The target was a PRC-barrel domain-containing protein from Paracoccaceae.

Target sequence: MTEDLIATTETVRASSVTGTDVFNLQGDKIGTVDDIVIDKKSGAARYAVMSFGGFFGIGETYHPLPWEKLSYDSRLAGFVVDLDKQKLEAAPRFERGNDPDWRDPRFAADLRMYYGIPPML

Starting nanobody, numbered sequentially along the chain: QVQLVESGGGLVQPRGSLRLSCAASGFTFSDYFYSWYRQAPGKEREMVSTIFPSASNKNYSDSVKGRFTISRDNAKNTVYLHMNSLKPEDTAVYYCNANNDRGNPWGQGTQVTVSS

Backbone model:
Amino acid sequence: MTEDLIATTETVRASSVTGTDVFNLQGDKIGTVDDIVIDKKSGAARYAVMSFGGFFGIGETYHPLPWEKLSYDSRLAGFVVDLDKQKLEAAPRFERGNDPDWRDPRFAADLRMYYGIPPML
Amino acid sequence: QVQLVESGGGLVQPRGSLRLSCAASGFTFSDYFYSWYRQAPGKEREMVSTIFPSASNKNYSDSVKGRFTISRDNAKNTVYLHMNSLKPEDTAVYYCNANNDRGNPWGQGTQVTVSS
């Protein structure tokens, strides 16, 4: 019962990724994938938007995580990231209802700088 | 590569204010993001606030949101933490750091003491 499509295929449906849990390196759940941000030109997944906190939509924060920072672990049935609470609190993030303008290059630049990711071309 | 020196701490009464400074020297102050951290005795160091070069993003921990303001002055190579409505719980040594660079040693910080 540990196999799933994310672990066993080179491609996945976006609907299989959303709702998947996210864990830290210690195996603690830190959030859930809420959305995927895709580069319209290349079709590449740029970010997984992780929801953190909140109860029935109250108090949720959203953390765009660069796609390449996610590793799928079939034992946890979820993604694993090397992020602790301090790193998440410092990272560019947004609250429910205050989405960044995903077309604004300044937010994307801050995110790439924080995570050390070169621009995708 | 960036060298950072914290200053501006002191003893203050509850509901008082302080401004901390983080003076940086290095090649490209404006290309870095900077964070303030604090550590109270017997506790782990915790993130307080972060400011990015685009100036469009400033982050605060929940414990200080609405009371503290981070800013940067690229002409003076300095990051500030404006602390208002101080509480005894804000008592700690405050440190700054750039780009979370693990190769940069933590300095001595600046002590903030809010009387109880």
């Amino acid at each position: 019962m540990t196999e799933d499509l994310i672990a066993t295929t080179e491609t996945v449906r976006a609907s299989s990724v959303t709702g998947t849990d996210v864990f830290n390196l210690q195996g603690d759940k830190i959030g859930t994938v809420d959305d995927i941000v895709i580069d319209k030109k290349s079709g590449a997944a740029r970010y997984a938007v992780m929801s953190f906190g909140g109860f029935f939509g109250i108090g949720e924060t959203y953390h765009p995580l660069p796609w390449e920072k996610l590793s799928y672990d079939s034992r946890l049935a979820g993604f694993v990231v090397d992020l602790d609470k301090q790193k998440l609190e410092a990272a560019p993030r947004f609250e429910r209802g205050n989405d960044p303008d995903w077309r604004d290059p300044r937010f994307a630049a801050d995110l790439r700088m924080y995570y050390g990711i070169p621009p995708m071309l | 590569q960036v060298q950072l020196v914290e200053s501006g701490g002191g003893l203050v009464q509850p509901r008082g204010s302080l401004r901390l400074s983080c003076a940086a020297s290095g090649f490209t102050f404006s290309d870095y993001f900077y964070s303030w951290y604090r550590q109270a005795p017997g506790k782990e160091r915790e993130m307080v606030s972060t400011i990015f070069p685009s100036a469009s993003n400033k982050n605060y921990s929940d414990s200080v949101k609405g009371r503290f303001t981070i800013s940067r002055d690229n002409a003076k190579n300095t990051v500030y933490l404006h602390m208002n409505s101080l509480k005894p719980e804000d008592t700690a040594v405050y440190y700054c750091n750039a780009n979370n660079d693990r190769g940069n040693p933590w300095g001595q910080g600046t002590q903030v003491t809010v009387s109880s």

All structures were computed, and the effect of each edit was inferred from the predicted interface rather than measured.

The first variant changed N to K at position 99, a CDR3 residue with no steady hold on the target. It was predicted to perform on a par with the baseline, the starting design, and was not kept. The lysine only grazed the target's M113, apparently too little to matter.

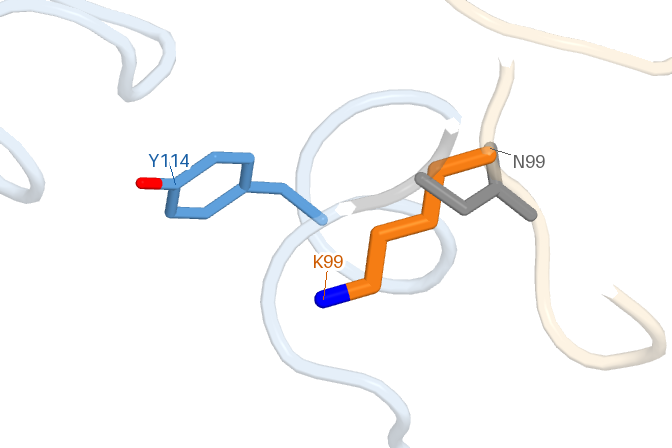
N to K at position 99 near the target's Y114, with the old side chain gray, the new one orange and target residues blue. Here and below, any dashes link polar atoms that lie close in one sampled model; some don't hold up in repeat predictions, and the text doesn't count them.

The next variant combined F to V at position 33 in CDR1 with R to W at position 102 in CDR3. F33 had rested against the target's M113 and Y114, while R102 had made no lasting contact. Predicted recognition of the target was far poorer than in the baseline, and no reliable complex emerged. Valine may have been too small to cover that hydrophobic pair, but the tryptophan could also have been responsible.

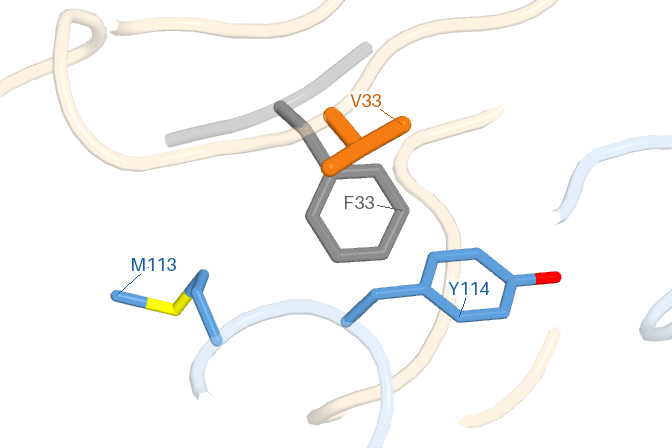
F to V at position 33, with the target's M113 and Y114.

P to L at position 53 in CDR2, where proline had touched the target's M113, was paired with N to K at the non-contacting position 99. The computed effect on binding was favorable, and this variant became the baseline. L53 lay against the target's R106, D110 and M113, while K99 brushed M113 and Y114. The backbones of binder residues 53 and 54 now hydrogen-bonded to the target's D110, in place of the side chains of S54 and N57, and the binder's F52 lost touch with Y114. Since the lysine alone had been neutral, the gain probably came from leucine, which offers more nonpolar surface than proline and a backbone NH that proline lacks.

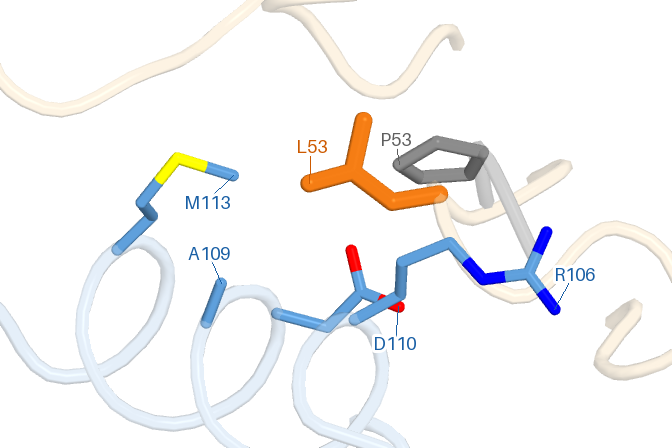
P to L at position 53, with the old binder laid onto the new pose beside the target's R106, A109, D110 and M113.

D to N at position 101 altered a CDR3 residue that sat against the target's M113. In silico, the edit was expected to lower affinity, and the binder could not be placed with confidence. Asparagine keeps roughly the shape of aspartate but drops its charge, which may have mattered beside the target's R112.

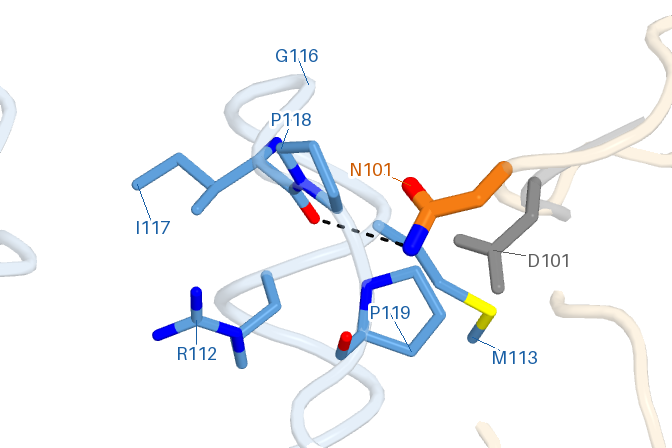
D to N at position 101, with target residues including R112, M113 and P119.

Its neighbor in the binder, which also leaned on the target's M113, was changed from N to F at position 100. This form was predicted to perform worse than the baseline. The phenylalanine found no steady contact, suggesting that the ring could not settle where the small polar side chain had been.

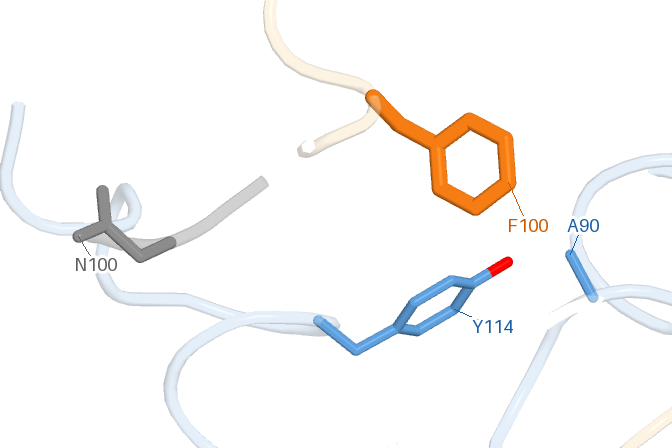
N to F at position 100, with the old binder laid onto the new pose near the target's A90 and Y114.

D to V at position 101 again replaced the aspartate touching the target's M113. Modelled recognition was far poorer than in the baseline, with no dependable binding arrangement. Valine gave up both charge and hydrogen bonding and fared worse than asparagine, so the site seemed to favor a polar, preferably acidic, group.

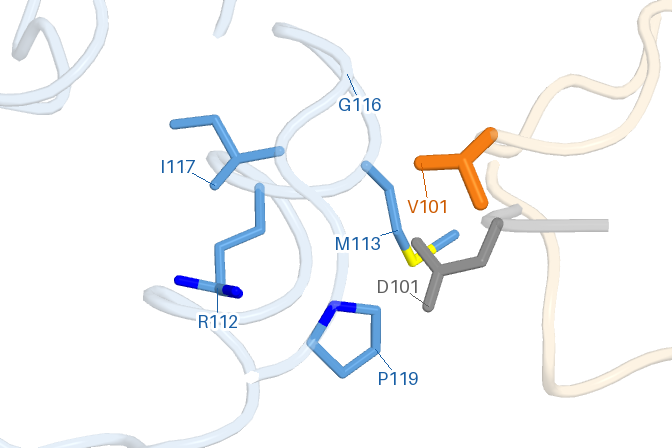
D to V at position 101, with target residues including R112, M113 and P119.

F to W at position 52 enlarged a CDR2 ring that lay across the target's A91, P92 and D110. The predicted effect on binding was favorable, and the edit entered the baseline. W52 kept those contacts and also reached the target's Y114. Nearby, the binder's N59 gained a hydrogen bond to the backbone of the target's E89 and eased away from R93. The broader indole probably spanned the surface between P92 and Y114 more fully.

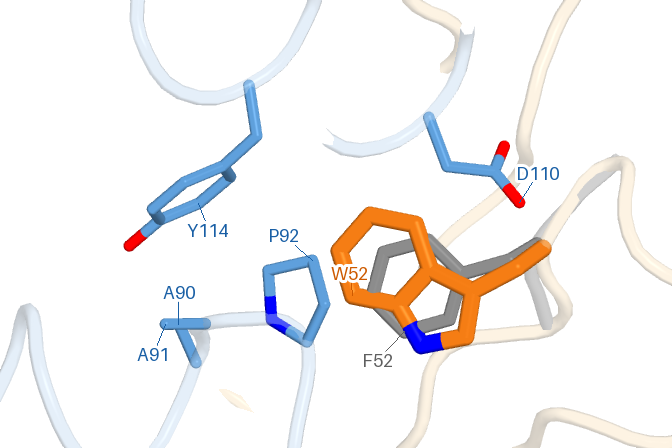
F to W at position 52, with the target's A90, A91, P92, D110 and Y114.

S to N at position 54 came together with N to G at position 59, both in CDR2. S54 had nestled against the target's R106 and F107, its backbone bonded to D110, and N59 had hydrogen-bonded to the target's backbone at E89, A90 and A91. Affinity was expected to fall sharply, and the complex was left uncertain. Glycine has no side chain to make those bonds, and asparagine may have crowded the serine's site, but the two effects could not be separated.

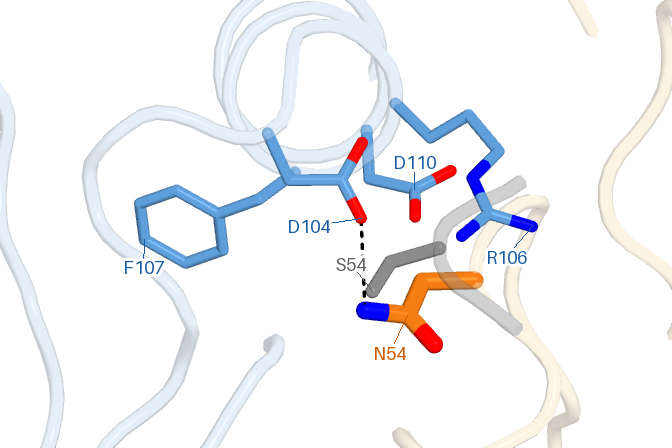
S to N at position 54, with the target's D104, R106, F107 and D110.

Another variant joined W to Y at position 52 with L to D at position 53. W52 had covered the target's A91, P92, D110 and Y114, and L53 had met R106, D110 and M113. This form was predicted to perform far worse than the baseline and had no credible pose. A smaller ring, a new negative charge beside the target's D110, or both could have been the cause.

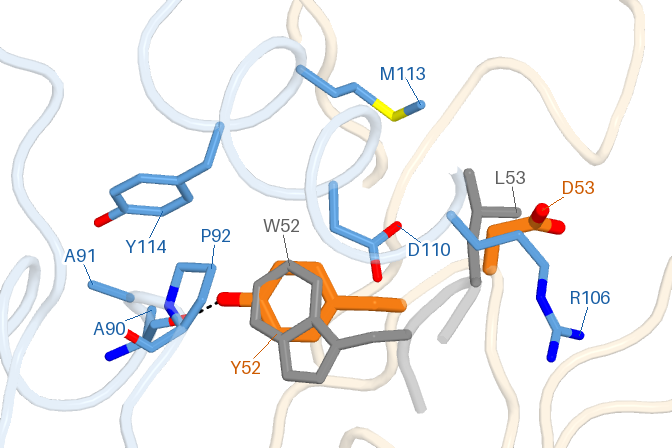
W to Y at position 52 and L to D at position 53, with target residues including P92, R106, D110, M113 and Y114.

L to R at position 53 replaced the same leucine, lying against the target's R106, D110 and M113, on its own. Computed recognition was far poorer than in the baseline, and the binder's placement became unreliable. Arginine might have paired with D110, but it also brought a positive charge toward R106. With neither charge faring well here, leucine's nonpolar bulk seemed the better match.

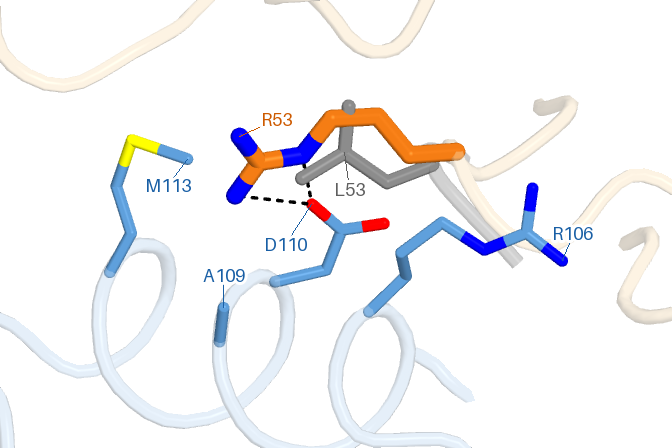
L to R at position 53, with the target's R106, A109, D110 and M113.

N to V at position 59 exchanged the amide bonded to the target's backbone at E89, A90 and A91 for a branched hydrocarbon. The predicted effect on binding was strongly unfavorable. V59 merely rested against the target's R93. The binder's M47 and D62 also lost their contacts with the target's E89, and its D101 lost a salt bridge to R112. The asparagine's hydrogen bonds had probably helped to position the wider interface.

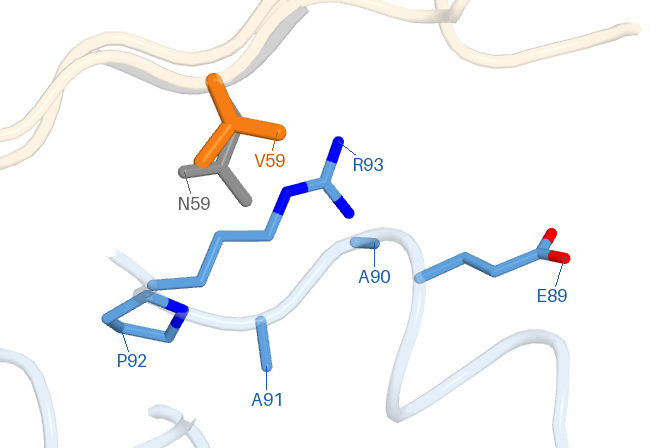
N to V at position 59, with the target's E89 through R93.

S to Y at position 54 was combined with N to Y at position 57. S54 had touched the target's R106 and F107, while N57 had only skimmed P92, R93 and F107. In silico, the pair was expected to lower affinity greatly. Y54 kept the backbone bond to D110, lay against the target's P100, D104 and F107, and bonded to the backbone of the target's D101. Y57 met the target's R93 and F94, bonding to the backbone of R93. These new contacts did not explain the decline, although the loss of the binder's N59 bond to E89 hinted that the bulky rings had shifted the fit.

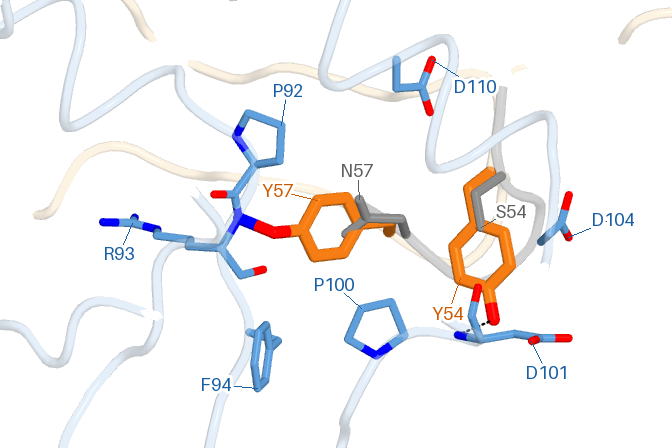
S to Y at position 54 and N to Y at position 57, with target residues including R93, F94, P100, D101, D104 and D110.

N to R at position 59 put a long, charged side chain in place of the asparagine bonded to the target's E89 to A91 backbone. This form was predicted to perform far worse than the baseline, without a trustworthy complex. Arginine can donate hydrogen bonds, but it was probably too long to make the same ones, and the target's positive R93 lay close by.

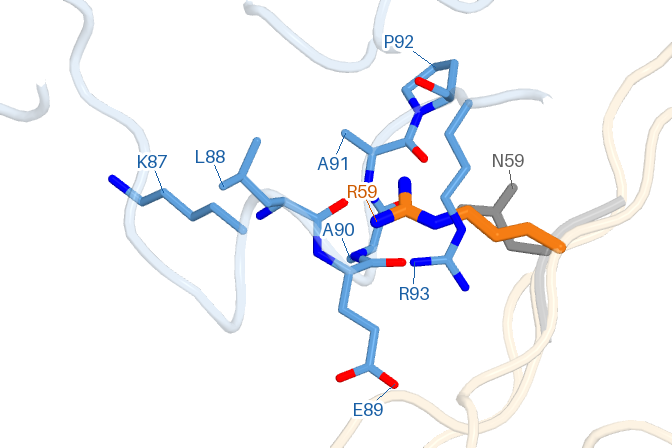
N to R at position 59, with the variant laid onto the earlier pose beside the target's K87 through R93.

D to I at position 31 in CDR1 accompanied N to S at position 100. D31 had been at the edge of the target's M113, and N100 had pressed against it. Predicted recognition was far poorer than in the baseline, and no convincing pose was found. Serine may have been too short to keep the contact, or isoleucine too nonpolar for the rim, and neither was tried alone.

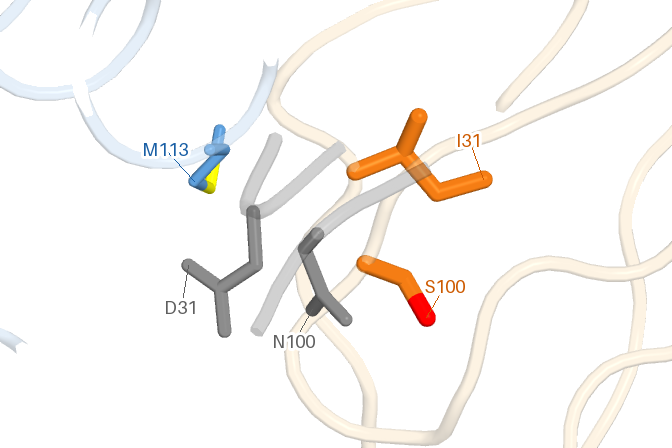
D to I at position 31 and N to S at position 100, with the variant laid onto the earlier pose near the target's M113.

F to I at position 33 replaced the ring lying on the target's M113 and Y114. The computed effect on binding was strongly unfavorable, and the binding mode became uncertain. This single edit, echoing the earlier valine variant, suggested that hydrophobicity was not enough and that a flat aromatic face suited the methionine and tyrosine better.

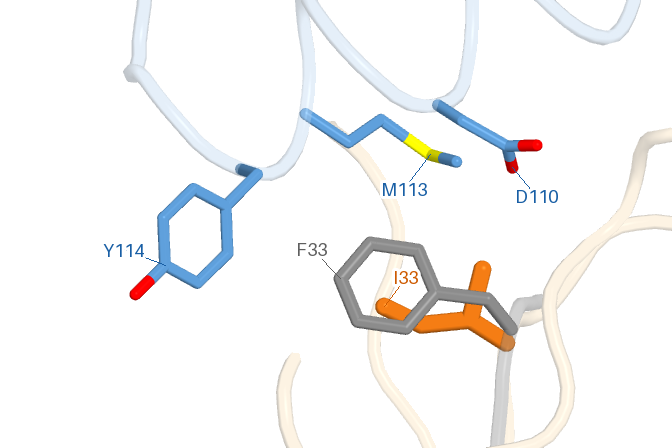
F to I at position 33, with the target's D110, M113 and Y114.

N to W at position 100 again altered the asparagine resting on the target's M113. The edit was expected to lower affinity. Like phenylalanine, tryptophan made no lasting contact. The binder's M47 and N59 also lost their links to the target's E89, and its D101 lost the salt bridge to R112, so the large ring may have disturbed how the binder sat.

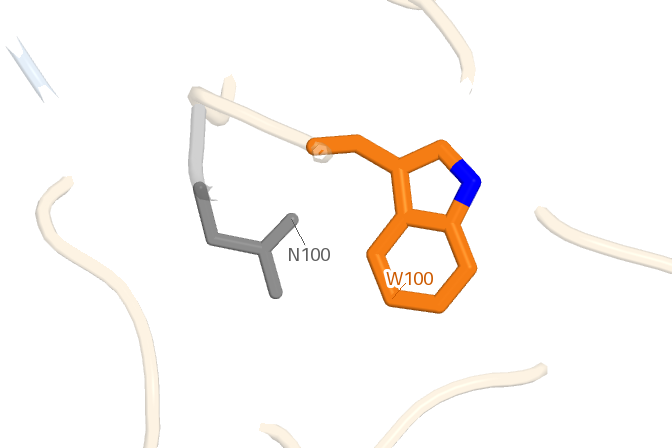
N to W at position 100, with the old binder laid onto the new pose and no target residue close enough to be drawn.

N to F at position 59 set a ring where the amide had bonded to the target's backbone at E89, A90 and A91. This form was predicted to perform far worse than the baseline and could not be confidently positioned. Like the other replacements here, it presumably could not reproduce asparagine's short-reaching hydrogen bonds.

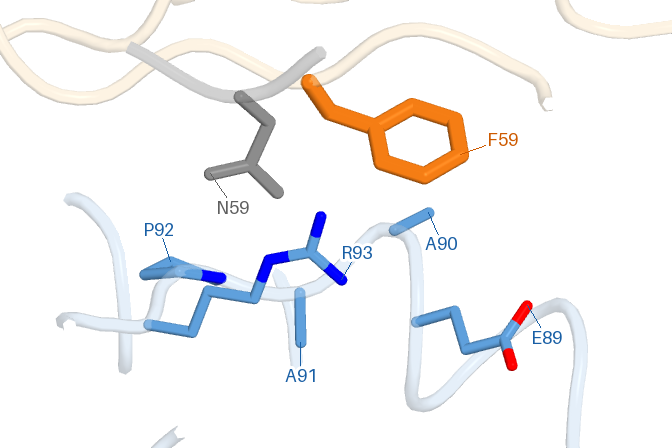
N to F at position 59, with the target's E89 through R93.

D to T at position 31 changed the binder residue that lightly touched the target's M113. Predicted recognition was improved over the baseline, and the edit was kept. Threonine touched M113 just as lightly, so the contacts did not account for the gain. Removing a charge while staying small and polar may have suited the rim.

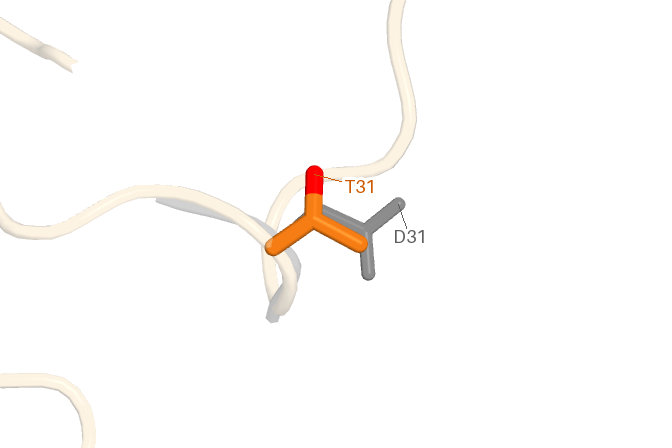
D to T at position 31, with no target residue close enough to be drawn.

The best design carried D to T at position 31, F to W at position 52, P to L at position 53 and N to K at position 99. It was predicted to bind far better than the starting design, with moderate confidence in the modelled interface.

Final sequence: QVQLVESGGGLVQPRGSLRLSCAASGFTFSTYFYSWYRQAPGKEREMVSTIWLSASNKNYSDSVKGRFTISRDNAKNTVYLHMNSLKPEDTAVYYCNAKNDRGNPWGQGTQVTVSS

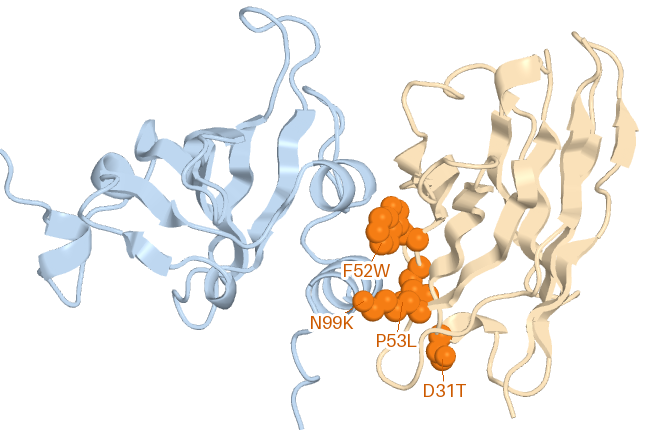
The whole final complex, with the target pale blue, the binder pale orange and the side chains that differ from the start as orange spheres.

The predictions favored a binder that covered the target's helical surface at D110, M113 and Y114 while bonding to its backbone at E89 to A91. That meant an aromatic ring at binder position 33, tryptophan at 52, and nonpolar leucine at 53, where the backbone was free to join that of a small residue at 54 in bonding to the target's D110. Asparagine at 59 supplied the bonds to the target's backbone, and every variant that replaced it fared far worse. In CDR3, the predictions preferred asparagine at 100 against the target's M113 and an acid at 101 for the salt bridge to R112, while at the rim they preferred threonine to aspartate at 31. The binder's framework added untested contacts, with M47 on the target's E89 and A90, the Y60 backbone bonded to R93, and K65 paired with E95.

The predictions argued against branched aliphatic residues at 33, a charge at 53, large rings at 100 or at 54 and 57 together, and any edit that removed the amide at 59 or the carboxylate at 101.